Designing a minibinder against Enhancer of yellow 2

A lone tryptophan sits among the leucines, valines and charged side chains of a mostly helical site on the target, the fruit fly transcription factor Enhancer of yellow 2.

Target sequence: MPNSKETGTDPDPVDDLKLSGSDSVALKDLLQKRLLECGWRKDIEEMIRHTIEERGVANLSRDQLAAEIVPHARALVPDVIKKEMLMRVRAALESSLPPEKN

Starting minibinder, 92 residues: GPLTAEDVENSSGVNSKFNDVKFSMRVAKRILKKIKKARKKHPKASKKKMKKMIRKIIKKVIKEAIKEAGGNQGAIALLYVLASVLKKRFLN

Computed backbone of the complex, before any changes:
Amino acid sequence: MPNSKETGTDPDPVDDLKLSGSDSVALKDLLQKRLLECGWRKDIEEMIRHTIEERGVANLSRDQLAAEIVPHARALVPDVIKKEMLMRVRAALESSLPPEKN
Amino acid sequence: GPLTAEDVENSSGVNSKFNDVKFSMRVAKRILKKIKKARKKHPKASKKKMKKMIRKIIKKVIKEAIKEAGGNQGAIALLYVLASVLKKRFLN
């Protein structure tokens, strides 16, 4: 027999799949910590300074500078940190899924 | 004030990665909803038949979501992780 017996106003199982607000904050905090530990912020500060020296302050708005830096900053994220974040998302998804009982 | 590494982090590393996670969770919810509907629609289906239907649901929705990601490699990587998790959970 399938285990799809539902009676009354049972909760929608899709609603059970949630990253809690604390899970999302924890993942963001971990990423920020790892980026700090690996020197990523220091590398970005150097990139910002170098770009200003090359282009001159008068030639760049804050938004223009950010637009130039952000793609390179994203590319600088080490693969080990990307892999760790993926593993933690995987674990959160696995813990959020309904039990595998049939 | 002047641009800082924190401003760059908030614009690129954090926002990009957080948005990719949110996107992958929306795709996960879409898949789970379709699986729930398939189980309700076919309550007497064998385990083998139900797994075939679930495999097709995962494949189709992930394929559509990869198109929606528009070349965003972070989002695409998370979609492959999601597919792996769902296949392990529902097809093993």

All structures and outcomes here come from computation, not from experiment. Each trial edits the best binder so far, called the incumbent, and only a variant that outperforms it is carried forward. Edited residues always belong to the binder.

What does Pro43→Leu do in a binder loop?

Result: Predicted binding is about the same. Neither version can be placed reliably on the target, so there are no contacts to interpret.

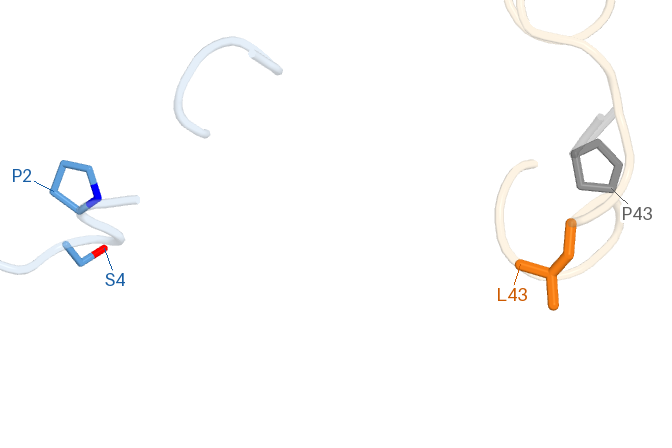
Pro43→Leu, with the old side chain in gray, the new one in orange, and target Pro2 and Ser4 in blue. Throughout, dashed lines are the polar contacts of just the one model drawn; some don't hold up in repeat predictions, and the text doesn't count them.

How does Val21→Phe fare in helix 1?

Result: It roughly ties with the incumbent in silico. The binder still lacks a dependable pose with the larger, aromatic side chain, and Val21 stays.

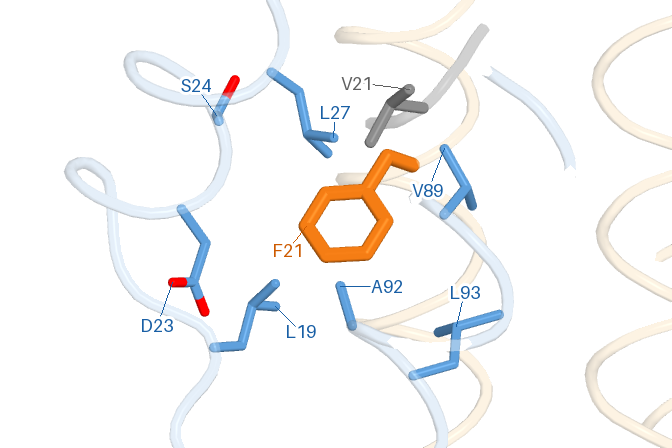
Val21→Phe with target Leu19, Leu27, Val89 and Leu93.

What follows from Ser24→Met, also in helix 1?

Result: Predicted binding is stronger, and the edit is kept. A defined pose appears, with Met24 resting against target Val89 and Leu93. A long, flexible, nonpolar side chain probably reaches this hydrophobic patch where a short, polar serine cannot.

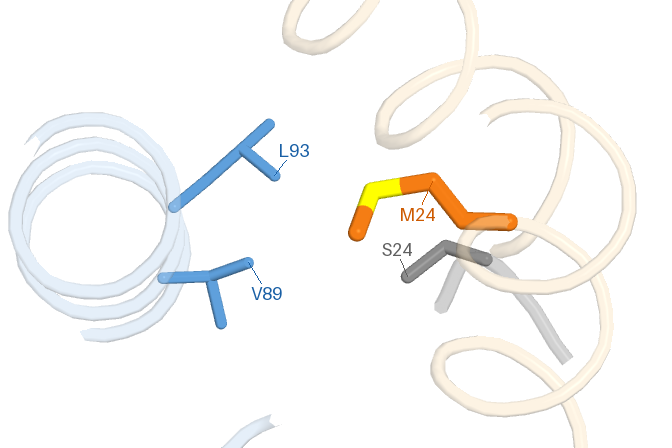
Ser24→Met with target Val89 and Leu93.

Does Lys33→Ile, farther along helix 1, change anything?

Result: The edit is expected to make little difference. Lysine lies against target Val14, whereas isoleucine only grazes it. Binder Arg89 gains a hydrogen bond to the backbone of target Leu97, with no net benefit.

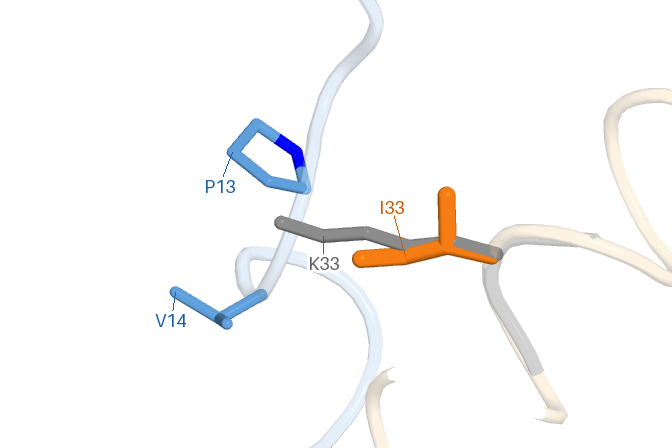
Lys33→Ile with target Pro13 and Val14, the old binder laid onto the new pose.

What happens with Gly74→Asp + Ala77→Asp in helix 3?

Result: The pair outperforms the incumbent in silico, and both edits are carried forward. Glycine has no steady partner, but Asp74 forms a salt bridge with target Lys82. Asp77 meets target Leu86, as alanine does. The new charge pair is a plausible reason for the gain, although neither edit is tested alone.

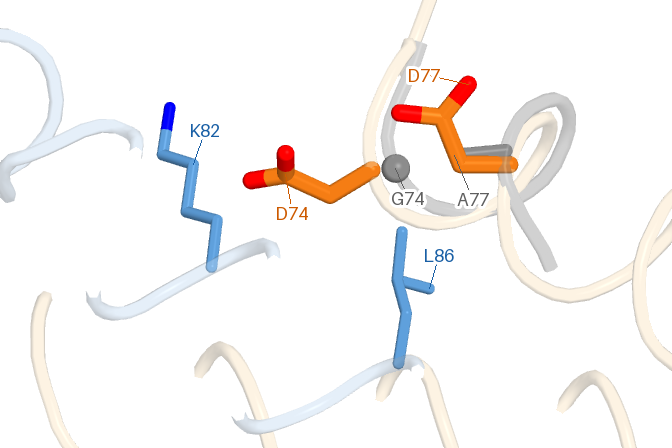
Gly74→Asp + Ala77→Asp with target Lys82 and Leu86.

What is the effect of Val81→Ala in helix 3?

Result: Predicted binding is weaker. Valine nestles against target Leu86 and Arg90, which alanine scarcely reaches, and binder Asp74 and Asp77 lose packing too. Valine's extra bulk seems to help seat this helix.

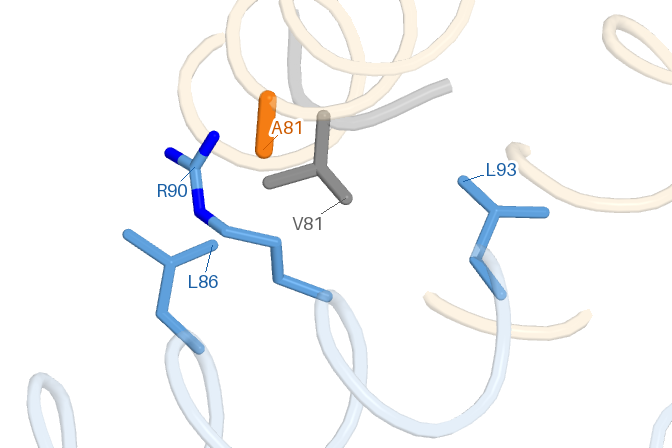
Val81→Ala with target Leu86, Arg90 and Leu93.

How does helix 3 respond to Leu78→Lys + Leu82→Arg?

Result: The variant is expected to be a far weaker binder. In the incumbent, Leu78 presses against target Leu86 and Val89, and Leu82 brushes target Leu93. After the edits, no reliable pose remains. The likely cost is burying positive charges against a nonpolar surface, though each edit's share is unknown.

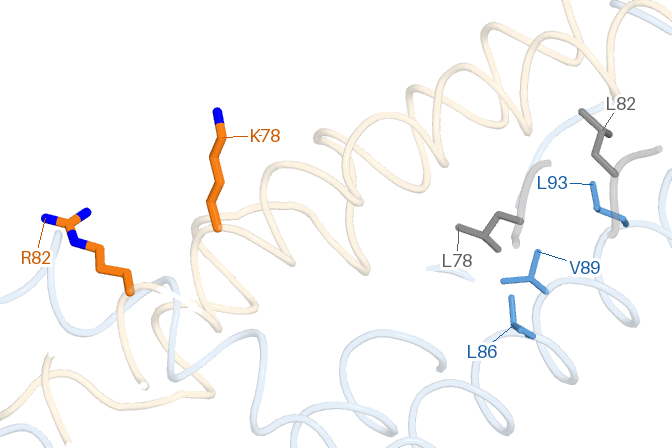
Leu78→Lys + Leu82→Arg with target Leu86, Val89 and Leu93, the variant laid onto the earlier pose.

What about Arg89→Lys, near the end of helix 3?

Result: It underperforms in silico. Lysine keeps arginine's contact with target Leu97, adds one with Glu100 and hydrogen bonds to the Pro98 backbone. Elsewhere, binder Val14 leaves target Lys28 and Gln32, and binder Ser16 loses its hydrogen bond to target Arg74. Those distant losses may outweigh the local gains.

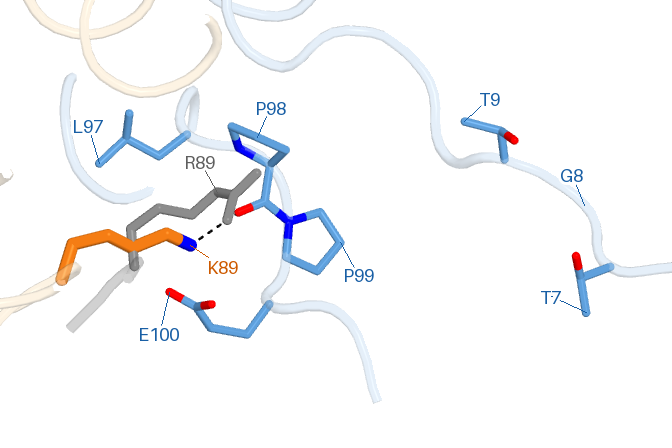
Arg89→Lys with target Leu97, Pro98, Pro99 and Glu100.

What does Ala28→Ile do in helix 1?

Result: The edit is expected to hurt. Isoleucine settles against target Leu17, which alanine only skims, but binder Val14 loses target Lys28, Leu31 and Gln32. The added bulk may shift the helix at the expense of its earlier turns.

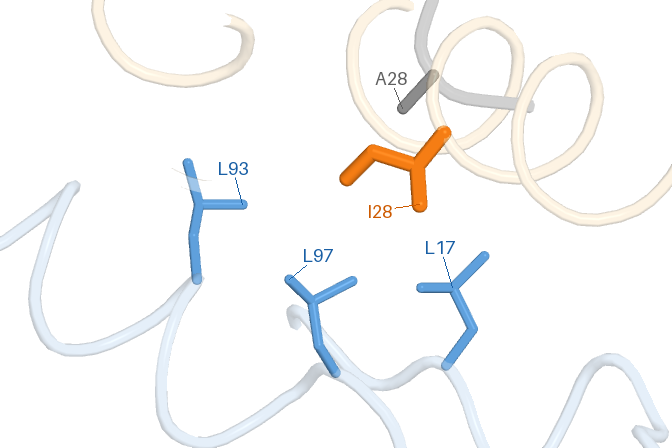
Ala28→Ile with target Leu17, Leu93 and Leu97.

How does Val85→Ala + Arg89→Lys fare in helix 3?

Result: Predicted binding is weaker. Val85 spans target Arg90, Leu93 and Glu94, while alanine retains only Leu93. Lys89 keeps target Leu97 and adds Pro99. Lost packing may matter, but the lysine edit underperforms alone, so alanine cannot be singled out.

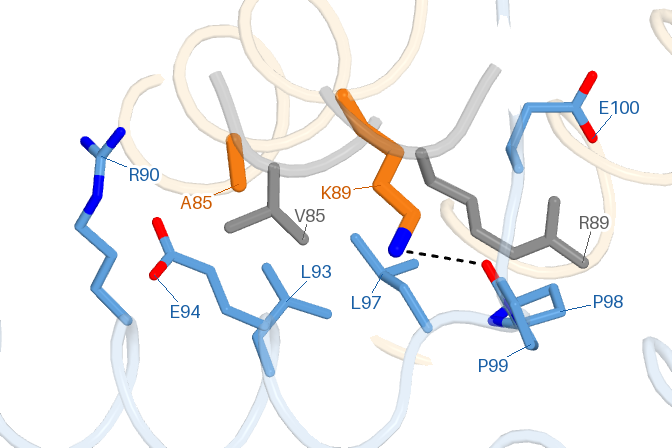
Val85→Ala + Arg89→Lys with target Arg90, Leu93, Glu94, Leu97 and Pro99.

What comes of Glu6→Lys + Val14→Pro in helix 1?

Result: The variant is about level with the incumbent in silico. Position 6 hardly meets target Arg41 with either charge. Proline keeps valine's contacts with target Leu31 and Gln32 and trades Lys28 for Leu35. Similar nonpolar packing may explain why a residue that often disrupts helices is tolerated.

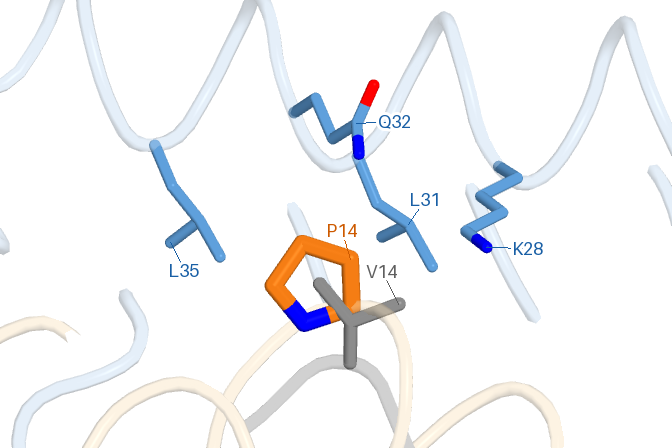
Val14→Pro with target Lys28, Leu31, Gln32 and Leu35.

What is the effect of Met25→Asp + Arg89→Ile, in helices 1 and 3?

Result: Together they are expected to hurt. Methionine lies against target Leu17 and Lys18, and aspartate exchanges that packing for a hydrogen bond to the target's Leu19 backbone. Ile89 keeps target Leu97. Binder Val14 and Ser16 also lose contacts, as with Arg89→Lys, so either edit could be responsible.

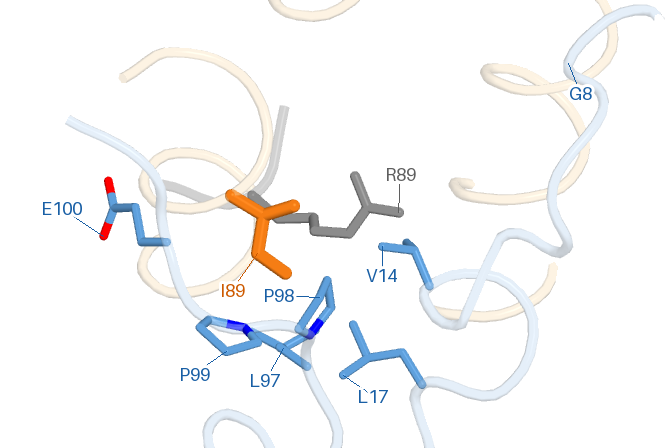
Arg89→Ile with target Leu97, Pro98, Pro99 and Glu100.

What does Leu3→His do in the binder's opening loop?

Result: Predicted binding is essentially unchanged. Leucine contacts target Ile48, Arg62, Leu65 and Ala66, and histidine keeps only Arg62. Binder Thr4 takes over the abandoned partners, which probably compensates.

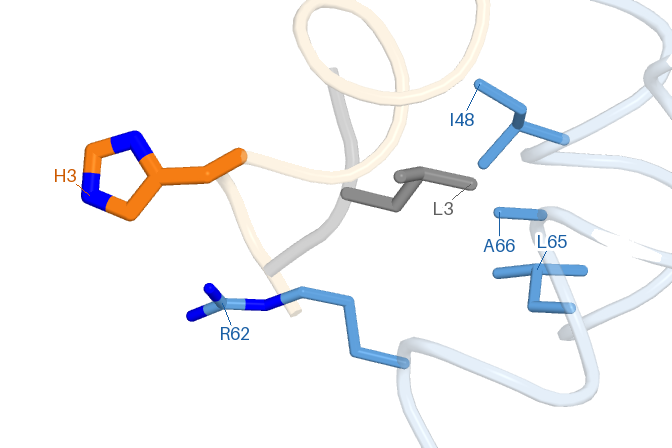
Leu3→His with target Ile48, Arg62, Leu65 and Ala66.

What happens with Asn15→Gly + Ala28→Ile in helix 1?

Result: The pair underperforms in silico. Glycine gives up asparagine's hydrogen bond to target Lys28. Ile28 again gains firmer contact with target Leu17 while binder Val14 is displaced, now toward target Arg74 and Val77. Since the isoleucine edit underperforms alone, glycine's share is unclear.

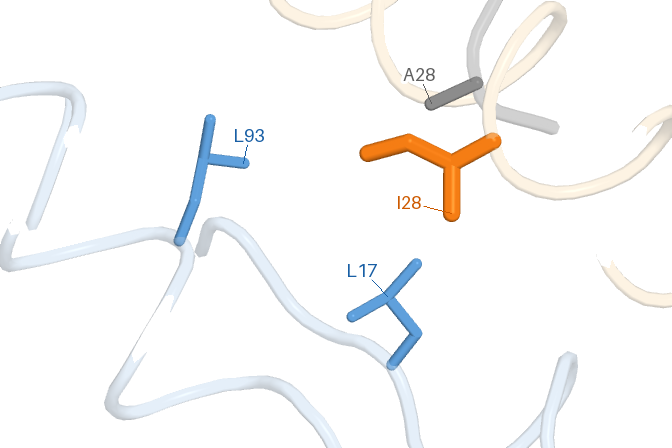
Ala28→Ile with target Leu17 and Leu93.

How does Lys17→Phe fare in helix 1?

Result: The variant is expected to be a stronger binder and becomes the incumbent. Lysine touches target Met85 but sits near the like charges of target Arg74 and Lys82. Phenylalanine keeps Met85 and adds target Leu31 and Val89. It probably both relieves repulsion and fills a nonpolar patch.

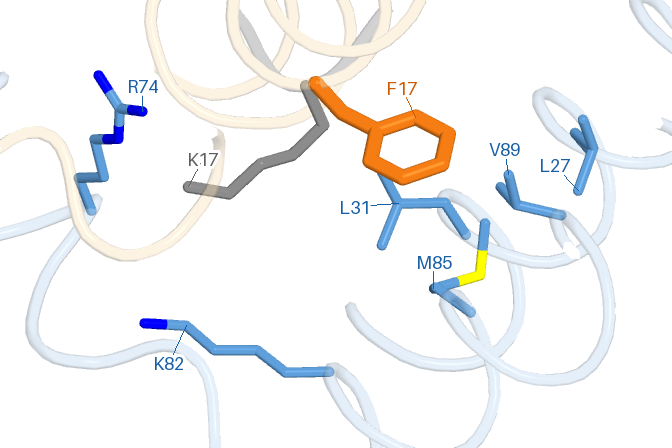
Lys17→Phe with target Leu31, Arg74, Lys82, Met85 and Val89.

What follows from Phe17→Met + Met24→Val in the same helix?

Result: Predicted binding is much weaker. Met17 holds target Leu31 but loses Met85 and Val89. Val24 gives up target Val89 and Leu93 and finds no lasting partner. Thinning two hydrophobic anchors at once likely explains the drop, though their contributions cannot be separated.

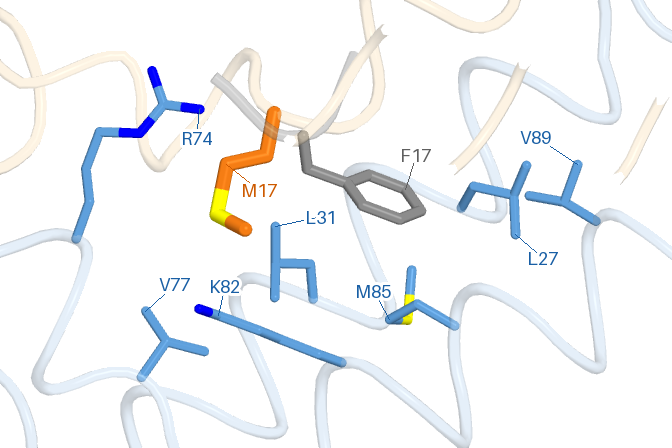
Phe17→Met with target Leu31, Met85 and Val89.

What comes of Ala5→Tyr + Phe17→Tyr in helix 1?

Result: The pair is expected to help, and both edits are kept. Tyr5 retains alanine's contacts with target Arg41 and Ile44 and trades Glu45 for Trp40, the lone tryptophan, which binder Ser12 now also meets. Tyr17 keeps target Leu31 and Met85 but loses Val89. Packing around the tryptophan may account for the gain, but neither edit is isolated.

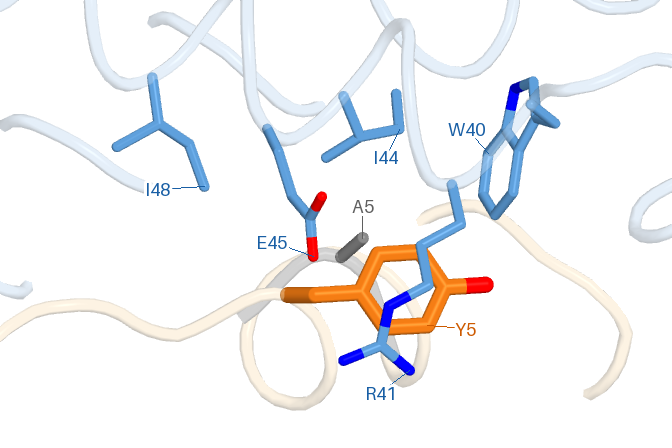
Ala5→Tyr with target Trp40, Arg41, Ile44 and Glu45.

What does Val21→Trp do in helix 1?

Result: It underperforms the incumbent in silico. Valine only grazes target Leu19 and Val89, while tryptophan engages both, plus Leu27. However, binder Phe18 loses target Leu27 and Met85, and binder Ser12 loses target Trp40. The large ring may crowd its neighbors out of place.

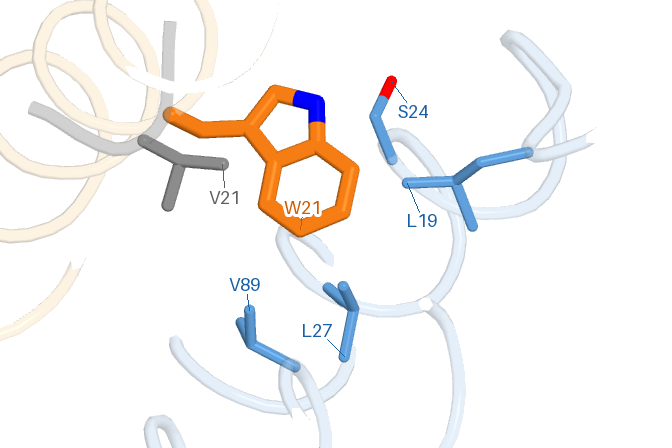
Val21→Trp with target Leu19, Ser24, Leu27 and Val89.

The best design overall differs from the start by Ala5→Tyr + Lys17→Tyr + Ser24→Met + Gly74→Asp + Ala77→Asp. It far outperforms the start in silico, and its interface is predicted with confidence.

Final sequence: GPLTYEDVENSSGVNSYFNDVKFMMRVAKRILKKIKKARKKHPKASKKKMKKMIRKIIKKVIKEAIKEAGGNQDAIDLLYVLASVLKKRFLN

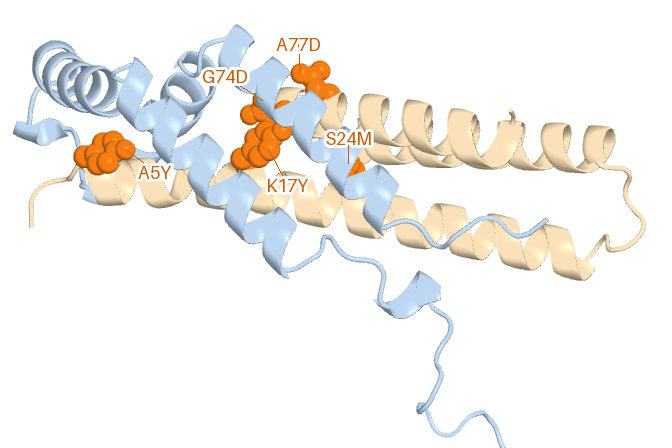
The whole final complex, with the target in pale blue, the binder in pale orange, and side chains that differ from the start as orange spheres.

What does this target want from a binder?

The predictions favor two helices with nonpolar faces. On binder helix 1, that means an aromatic ring at position 17 against target Leu31 and Met85, and methionine at 24 reaching target Val89 and Leu93. The best design also has Tyr5 beside target Trp40 and Met25 against target Leu17. On helix 3, the predictions favor keeping Leu78, Val81, Leu82 and Val85 along the target helix that carries Leu86 and Leu93. At the edges, they favor an acidic residue at binder position 74 near target Arg74 and Lys82, and arginine at binder position 89.

They disfavor positive charge at binder position 17 or at 78 and 82 together, smaller side chains at 81 or at 17 and 24 together, and the bulk of tryptophan at 21 or isoleucine at 28. A new local contact seems to help only when it does not cost too much elsewhere in the interface.